# Designing a minibinder against a bacterial BLUF domain

Our target is a BLUF domain-containing protein from bacteria. BLUF domains are known as flavin-binding sensors of blue light.

The site combines several pieces of the target: a helix around P63, G67, P68 and E71; strand residues V11 and K84 to P89; loop residues D4, D9, L10, I90 and E91; and D131 and K135 on another helix. It offers greasy patches around V11, F87 and the prolines, ringed by many acids and a few lysines.

The binder is a minibinder of 87 residues. Everything here is computed: the complexes are models, and the binding outcomes are predictions drawn from them, not measurements.

Target sequence: MTSDESVGDLVHYIYASAATEEFTPEELDELLSVARWNNEELGVTGMLLYEKGSFFQILEGRPEVVGPLYEKISADKRHSKLIKLIFEPIEARSFANWSMGRAAVSTKQLSEIEGLNDFFQSGRCFTELDDGRAKKLLQSFKEGRWRAAIGE

Starting binder, our first incumbent: NSNPPIKLEFPVKRPDMEIEANGFLYPKGSVKALAEVKIGGEVKYYTMRFRWDGEKLEPVSYNSDLPKDILELIIEKLLEAIKEALQ

This is the structural model for those sequences.
């Protein structure tokens, strides 16, 4: 018997997508419930933002789990314009407490994040992020005020 | 004083395989890398750890099923990326 749960084997996969149709709050709750169930079985943690028809998602776990999970998600027809932003090693989980957390933030609140003010003020959605802005958005939710906005 | 880790990227494309690889060089010389290797439509994921001493790159740990020729190629490309990044 071997332990494959090693801190040194962790990655995160960060991506954005456009919903093919706007999600209602009830549809988002269902999406989150299914994601939490699947992620818990897979040893995956993460968080999700949804705003005005686009998603920003972070998955954390082992590469041999997270990589295929992303490919499966990318085949889901409920979203389009999937943008792989970051897939890289990490030292530790940032969202270990959540199989899939959700931060319910508005465009106005996102515009208050340092370094992202003009991006969200201009009406851009998550699929228009570059990797630098994606890192800033991730960093906003790792600690502090914005991390406290993450719920189940 | 700690500097942020240096991001490394080194893709490799050949007729029989594609490798998308990236990682970080940390201030104390540790290196972590992730490789996505595609061969014949099959995808495998490998993590690797190295130590950089300023001249050479020493393997520390890697998946036991990582082919030795792929590891050697990754070391070569990683060394090139580190030298370029530190230039």
């Amino acid at each position: 018997m071997t332990s494959d749960e090693s801190v040194g084997d962790l990655v995160h996969y960060i991506y954005a997508s456009a919903a093919t149709e706007e999600f209602t709050p009830e549809e988002l709750d269902e999406l989150l419930s299914v994601a939490r169930w699947n992620n818990e079985e897979l040893g995956v943690t993460g968080m999700l933002l949804y705003e005005k028809g686009s998603f920003f998602q972070i998955l954390e776990g082992r590469p041999e789990v997270v990589g295929p999970l992303y490919e499966k998600i990318s085949a889901d027809k409920r979203h389009s314009k999937l943008i792989k932003l970051i897939f890289e090693p990490i030292e530790a989980r940032s969202f270990a407490n959540w199989s899939m957390g959700r931060a319910a933030v508005s465009t106005k609140q996102l515009s208050e994040i340092e370094g992202l003010n003009d991006f969200f003020q201009s009406g851009r959605c998550f699929t228009e992020l570059d990797d630098g802005r994606a890192k800033k958005l991730l960093q906003s939710f790792k600690e502090g005020r914005w991390r406290a906005a993450i719920g189940e | 004083n700690s500097n942020p880790p240096i991001k490394l990227e080194f893709p490799v494309k050949r007729p029989d395989m594609e490798i998308e690889a990236n990682g970080f060089l940390y201030p104390k010389g540790s290196v972590k890398a992730l490789a996505e290797v595609k061969i014949g439509g099959e995808v495998k994921y490998y993590t690797m750890r190295f130590r950089w001493d300023g001249e050479k790159l020493e393997p520390v740990s890697y998946n036991s099923d990582l082919p030795k020729d792929i590891l050697e190629l990754i070391i070569e490309k990683l060394l090139e990326a580190i030298k370029e990044a530190l230039q």

## Trial 1: L34->Y/E36->Y/R49->M

All three positions are on the binder's strands. L34 packs on the target's V11, P63, F87, E88 and P89. E36 sits near the target's E71, acid beside acid, and R49 rests on G8.

Scored L34->Y/E36->Y/R49->M. Predicted verdict: loss. The incumbent stays.

In the model the binder shifts. Y34 keeps only P63 and F87, Y36 finds P63, G67 and F87, and M49 holds nothing steadily. Binder K7 also loses its salt bridge with the target's E88. Tyrosine's extra bulk at 34 may be part of the problem.

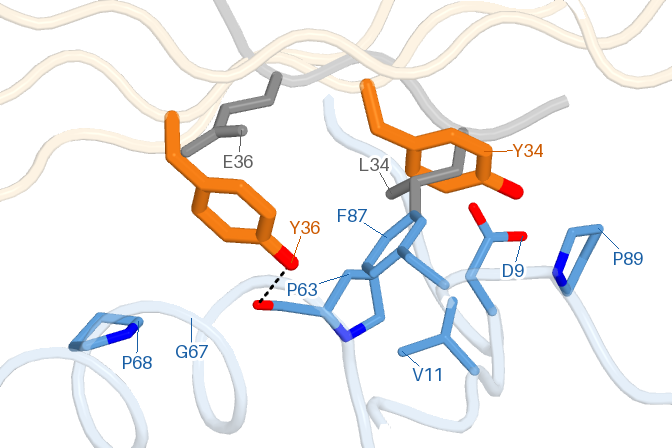
Close-up of L34->Y/E36->Y near the target's P63, F87 and P89, with the old side chains gray, the new ones orange and the target's residues blue. Dashes in these pictures mark polar contacts in a single prediction; the discussion ignores those that don't recur across predictions.

## Trial 2: G23->R/F24->N/T47->V

G23 and F24 are on strand 2, T47 on strand 4. G23 only grazes the target's P89, F24 packs on E88 and P89, and T47 packs on D9 and P63.

Put simply, G23->R/F24->N/T47->V is predicted to make this binder stick to the target much less tightly. The incumbent stays.

The model offers no trustworthy placement, so there are no new contacts to read. One plausible factor is F24->N, which trades a greasy aromatic ring for a small polar group.

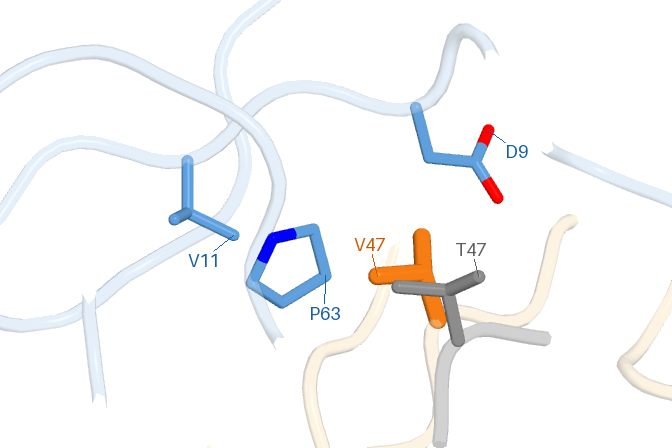
Close-up of T47->V beside the target's D9, V11 and P63.

## Trial 3: F24->L/Y26->F/R49->M

F24 is back, still packing on the target's E88 and P89. Its strand 2 neighbor Y26 packs on E91 and hydrogen-bonds to it. R49 rests on G8.

If we introduce F24->L/Y26->F/R49->M, what we will see, by prediction, is far looser binding. The incumbent stays.

Again the pose can't be trusted. Phenylalanine lacks tyrosine's hydroxyl, so losing the hydrogen bond to E91 may contribute, but the three edits can't be separated.

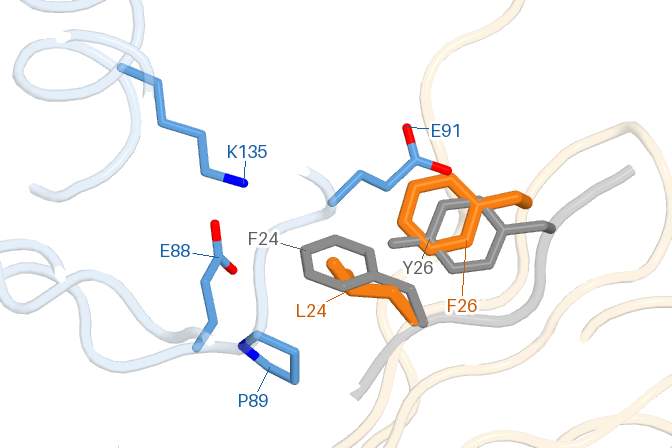
Close-up of F24->L/Y26->F near the target's E88, P89, E91 and K135.

## Trial 4: N22->E/Y26->A/Y45->R

The side chain of N22, on strand 2, hydrogen-bonds to the backbone of the target's F87 and packs on E88. Y26 holds E91 as before. Y45, on strand 4, lies across P63, E64, G67, P68 and F87.

Note re N22->E/Y26->A/Y45->R: predicted to weaken affinity for the target, and by a wide margin. The incumbent stays.

No reliable pose emerges. The edits remove two aromatic rings and set a new acid where N22 met the target's E88; any of these could hurt.

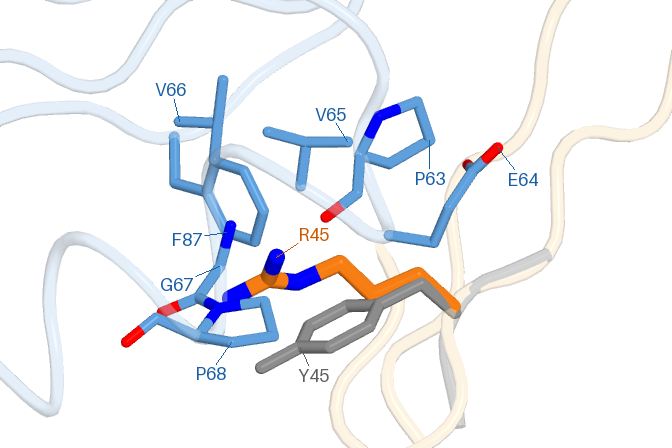
Close-up of Y45->R, laid onto the earlier design's pose, near the target's P63, G67, P68 and F87.

## Trial 5: L34->V/V43->R/T47->M

L34 packs on the target's V11, P63, F87, E88 and P89. V43, on strand 4, has no steady contact. T47 packs on D9 and P63.

Following L34->V/V43->R/T47->M, the target is predicted to be bound better than by the running best. All three edits are carried forward into a new incumbent.

V34 keeps V11, F87, E88 and P89. R43 now packs on the target's E71, and M47 adds P89 to its contacts. Binder Y45 gains a hydrogen bond to E71 but no longer packs on E64. A positive charge beside E71 makes sense, though the trial doesn't say which edit matters most.

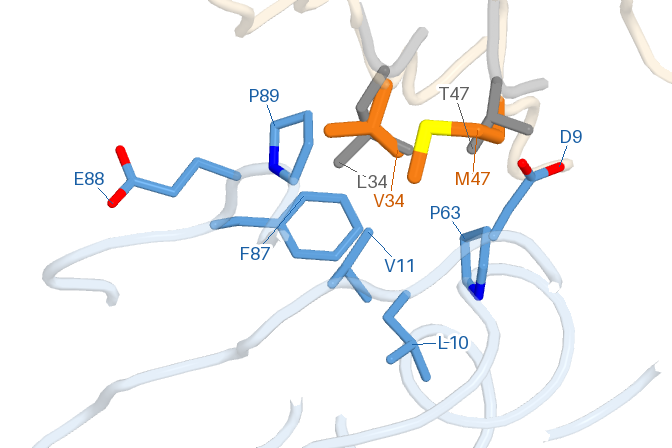
Close-up of L34->V/T47->M near the target's V11, P63, F87 and P89.

## Trial 6: E36->D/M47->Q/R49->T

In the new incumbent, E36 is close to the target's E71 but also pairs with K84. M47 packs on D9, P63 and P89, and R49 forms a salt bridge with D9.

Affinity for the target after E36->D/M47->Q/R49->T: predicted to be strongly reduced. The incumbent stays.

D36 keeps both neighbors. Q47 gains a hydrogen bond to E64 but loses P89, and T49 touches nothing steadily. Threonine carries no charge to pair with D9, which likely costs something.

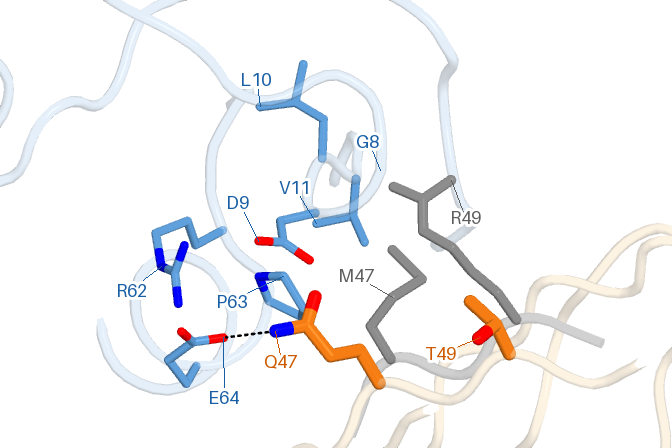
Close-up of M47->Q/R49->T near the target's D9, P63 and E64.

## Trial 7: K32->G

This is a single edit, so whatever happens belongs to it. K32, on strand 3, packs on the target's P89 and forms a salt bridge with E91.

Scored K32->G. Predicted verdict: loss. The incumbent stays.

G32 only brushes P89, while binder Y26 picks up packing on E91. Glycine has no side chain to replace the lost charge pairing, and that probably explains the drop.

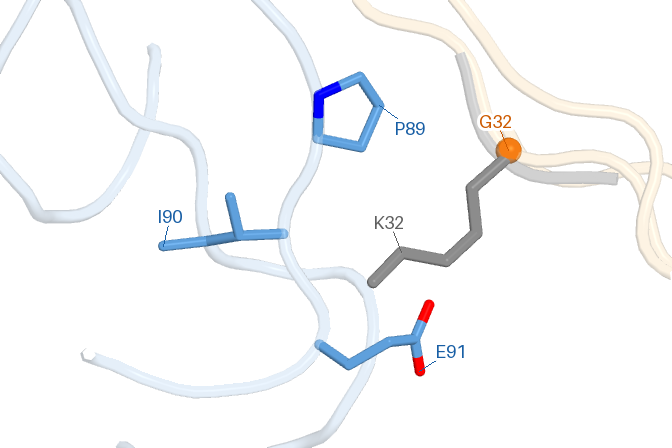
Close-up of K32->G near the target's P89, I90 and E91.

## Trial 8: E20->D/G23->S/R49->W

E20, on strand 2, forms a salt bridge with the target's K84. G23 grazes P89, and R49 pairs with D9.

Put simply, E20->D/G23->S/R49->W is predicted to make this binder stick to the target far less tightly. The incumbent stays.

The modeled placement is unreliable. Tryptophan is large and uncharged, so it can't replace arginine's salt bridge with D9; that may be one cause among three.

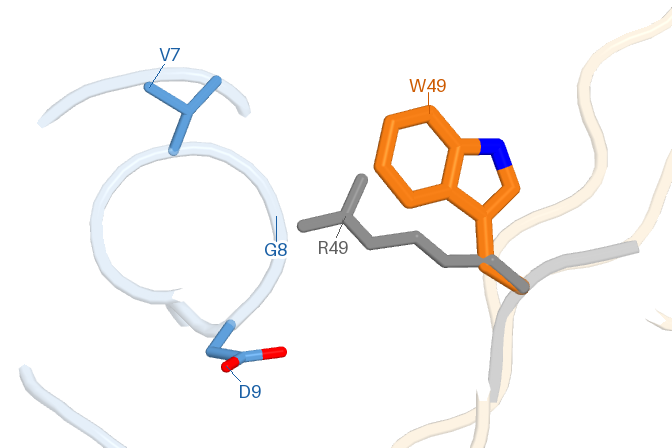
Close-up of R49->W near the target's V7, G8 and D9.

## Trial 9: F24->H/A33->K/E36->D

F24 packs on the target's E88 and P89. A33, on strand 3, barely reaches P89. E36 sits between K84, its partner, and E71, its like-charged neighbor.

If we introduce F24->H/A33->K/E36->D, what we will see, by prediction, is much looser binding. The incumbent stays.

No dependable pose comes back. Histidine keeps a ring but is more polar than phenylalanine, perhaps a poorer match for P89.

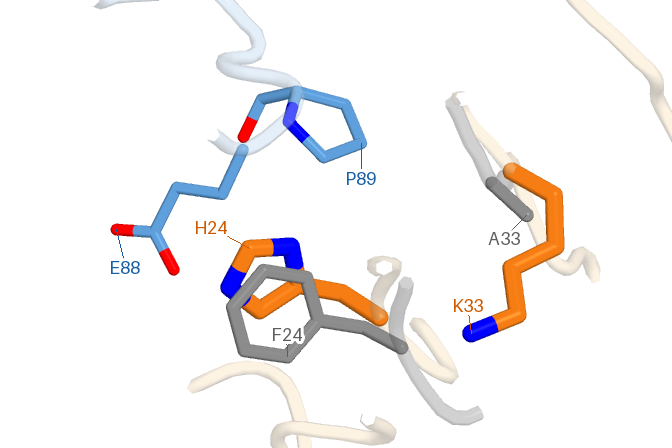
Close-up of F24->H/A33->K near the target's E88 and P89.

## Trial 10: N22->W/K32->I/Y45->H

N22 holds the target's F87 backbone and packs on E88. K32 packs on P89 and pairs with E91. Y45 packs on P63, G67, P68, E71 and F87, with a hydrogen bond to E71.

Note re N22->W/K32->I/Y45->H: predicted to weaken affinity for the target severely. The incumbent stays.

The pose is not credible enough to interpret. Three contacting residues change at once, and isoleucine, for one, cannot form the salt bridge with E91.

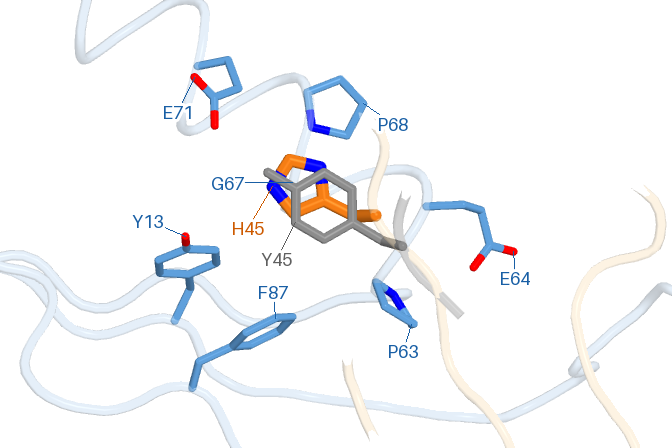
Close-up of Y45->H near the target's P63, G67, P68, E71 and F87.

## Trial 11: K32->I/Y45->W/M47->N

K32 and Y45 hold the same target residues as in the last trial. M47 packs on the target's D9, P63 and P89.

Following K32->I/Y45->W/M47->N, the target is predicted to be bound far worse than by the running best. The incumbent stays.

I32 packs on V7, G8 and P89. W45 keeps its packing but loses the hydrogen bond to E71. N47 keeps P63 and bonds to the backbone of G8. Swapping greasy methionine for polar asparagine may weaken the packing here, but the trial can't isolate it.

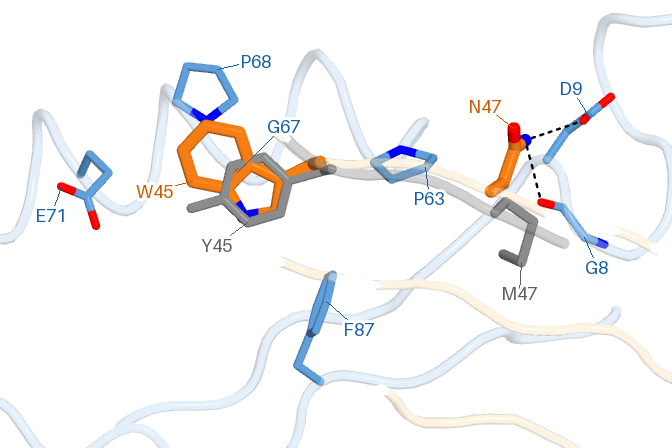
Close-up of Y45->W/M47->N near the target's G8, P63, G67, E71 and F87.

## Trial 12: E20->R/K32->I/R43->N

Here we touch three charged residues. E20 pairs with the target's K84, K32 with E91, and R43 packs on E71.

Affinity for the target after E20->R/K32->I/R43->N: predicted to be heavily reduced. The incumbent stays.

R20 now faces K84, positive against positive. I32 keeps P89 only, and N43 hydrogen-bonds to E71. The likely theme is lost charge matching.

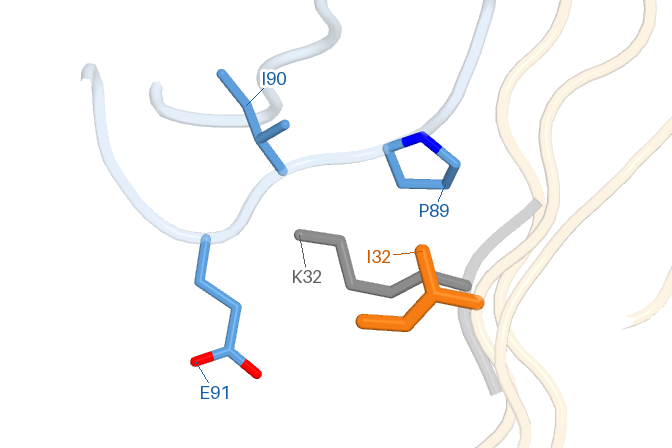
Close-up of K32->I near the target's P89, I90 and E91.

## Trial 13: P11->I

Another single edit. P11 is on strand 1 and has no steady contact with the target.

Scored P11->I. Predicted verdict: gain. I11 is carried forward in a new incumbent.

I11 doesn't touch the target steadily either, so the contacts leave this result unexplained.

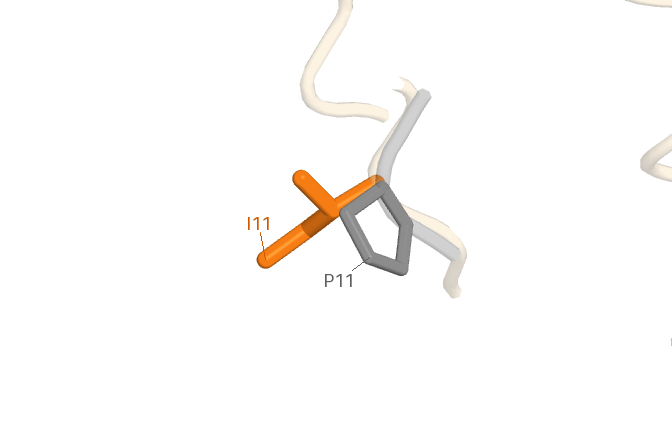
Close-up of P11->I, with no target residue close enough to be drawn.

## Trial 14: A33->R/E36->I

A33 barely reaches the target's P89, and E36 forms a salt bridge with K84.

Put simply, A33->R/E36->I is predicted to make this binder stick to the target much less tightly. The incumbent stays.

R33 still only skims P89. I36 packs on F87 but, being uncharged, gives up K84. Elsewhere, binder Y26 and K32 lose their polar links to E91, and N22 no longer packs on F87. Those losses together plausibly outweigh the new packing.

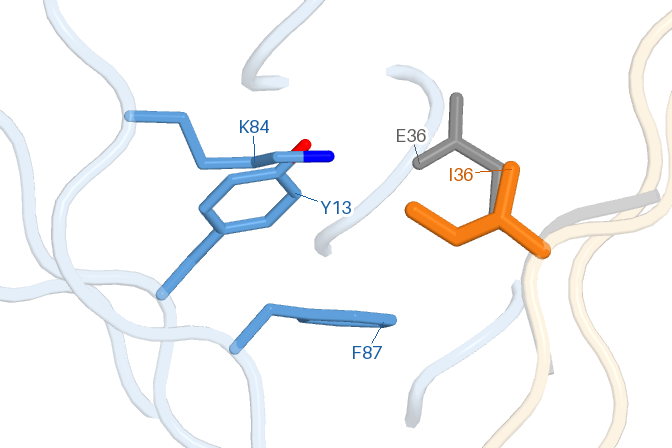
Close-up of E36->I near the target's Y13, K84 and F87.

## Trial 15: K32->G/N63->K

K32 packs on the target's P89 and pairs with E91. N63, in a binder loop, has no steady contact.

If we introduce K32->G/N63->K, what we will see, by prediction, is tighter binding. Both edits are carried forward.

G32 barely meets P89, and K63 comes only lightly near D4 and D9. The binder shifts: P5 packs on K135, while K7 packs on D131 and bonds to the backbone of L85. K7's salt bridge with E88 and N22's contacts with F87's backbone and E88 disappear. Lysine's positive charge suits the acids near 63, but the pair can't be split.

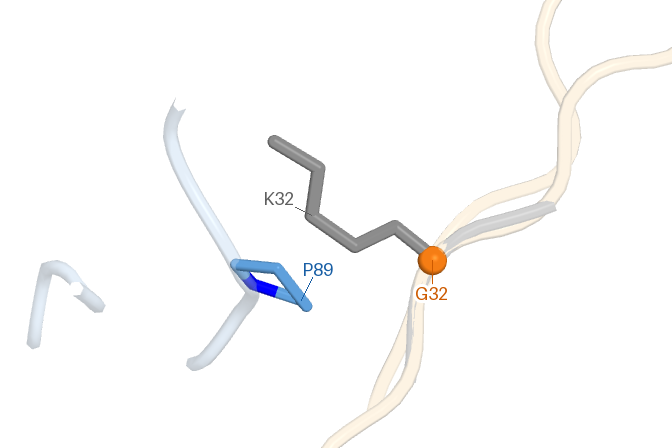
Close-up of K32->G near the target's P89, with the old binder laid onto the new pose.

## Trial 16: E20->D/G32->P/K63->V

E20 pairs with the target's K84, G32 grazes P89, and K63 lies near D4 and D9.

Note re E20->D/G32->P/K63->V: predicted to weaken affinity for the target by a large margin. The incumbent stays.

The model gives no placement worth trusting. Proline is rigid and lacks a backbone N-H, so it is often a poor fit within a strand; that may matter at 32.

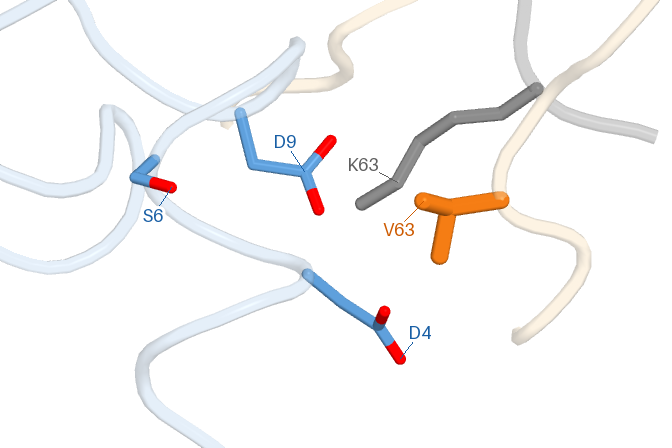
Close-up of K63->V near the target's D4, S6 and D9.

## Trial 17: P4->E/K68->E

P4 is in a loop and K68 on the binder's first helix. Neither has a steady contact with the target.

Following P4->E/K68->E, the target is predicted to be bound worse than by the running best. The incumbent stays.

The new glutamates touch nothing steadily, yet the pose shifts. K7 regains E88 and N22 regains F87's backbone and E88, while P5 loses K135 and K7 loses L85 and D131. The contacts don't clearly explain the drop.

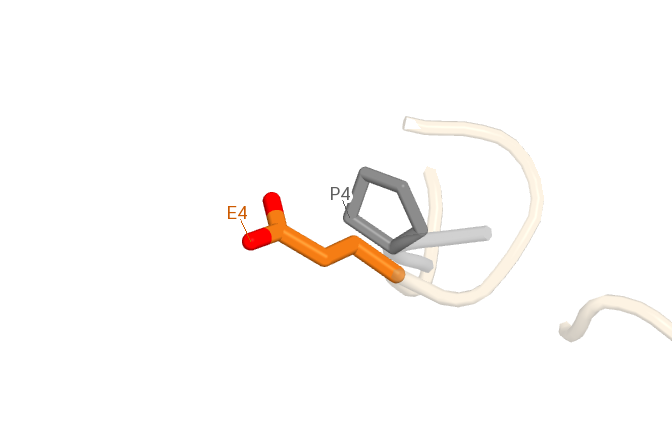
Close-up of P4->E, with the old binder laid onto the new pose and no target residue close enough to be drawn.

## The overall best, and what this target wants

The best design is the one from trial 15, predicted to bind far better than the start. It carries P11->I, K32->G, L34->V, V43->R, T47->M and N63->K.

Final binder: NSNPPIKLEFIVKRPDMEIEANGFLYPKGSVGAVAEVKIGGERKYYMMRFRWDGEKLEPVSYKSDLPKDILELIIEKLLEAIKEALQ

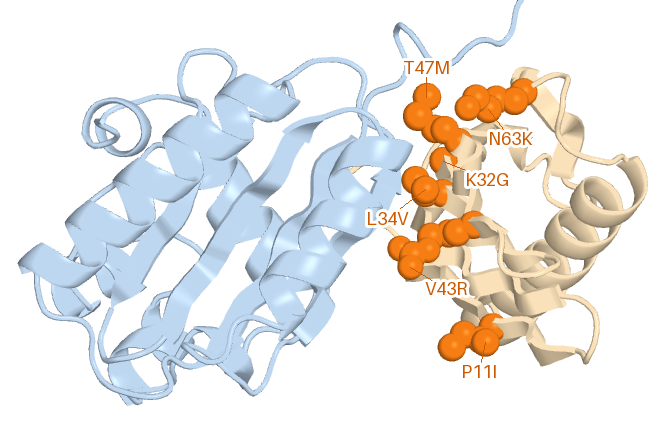
The whole final complex, with the target pale blue, the binder pale orange and the side chains that differ from the start shown as orange spheres.

The predictions favor a greasy center. V34 packs on the target's V11, F87 and P89, M47 on V11, L10 and P89, and Y45 on P63, G67, P68 and F87. Keep 34 modest in size, 47 long and nonpolar, and 45 tyrosine: arginine, histidine and tryptophan there all came with large predicted losses.

On strand 2, they favor keeping F24 and Y26. Every replacement tried lost badly, though always alongside other edits. The same caution covers N22.

Around that center, match charge. R43 pairs with the target's E71, R49 with E91, and E20 with K84. No replacement of R49 or E20 appeared in a winning trial. E36 also looks worth keeping, despite sitting near E71.

Position 32 depends on its surroundings. Glycine alone lost in an earlier incumbent, then arrived with N63->K in a predicted gain; isoleucine and proline appeared only in large losses. The gain from P11->I stands on its own, but its cause remains open.

What to avoid, then, is polar swaps in the greasy center, like charges facing each other without a compensating partner, and several changes to contacting residues at once, which make a loss hard to trace.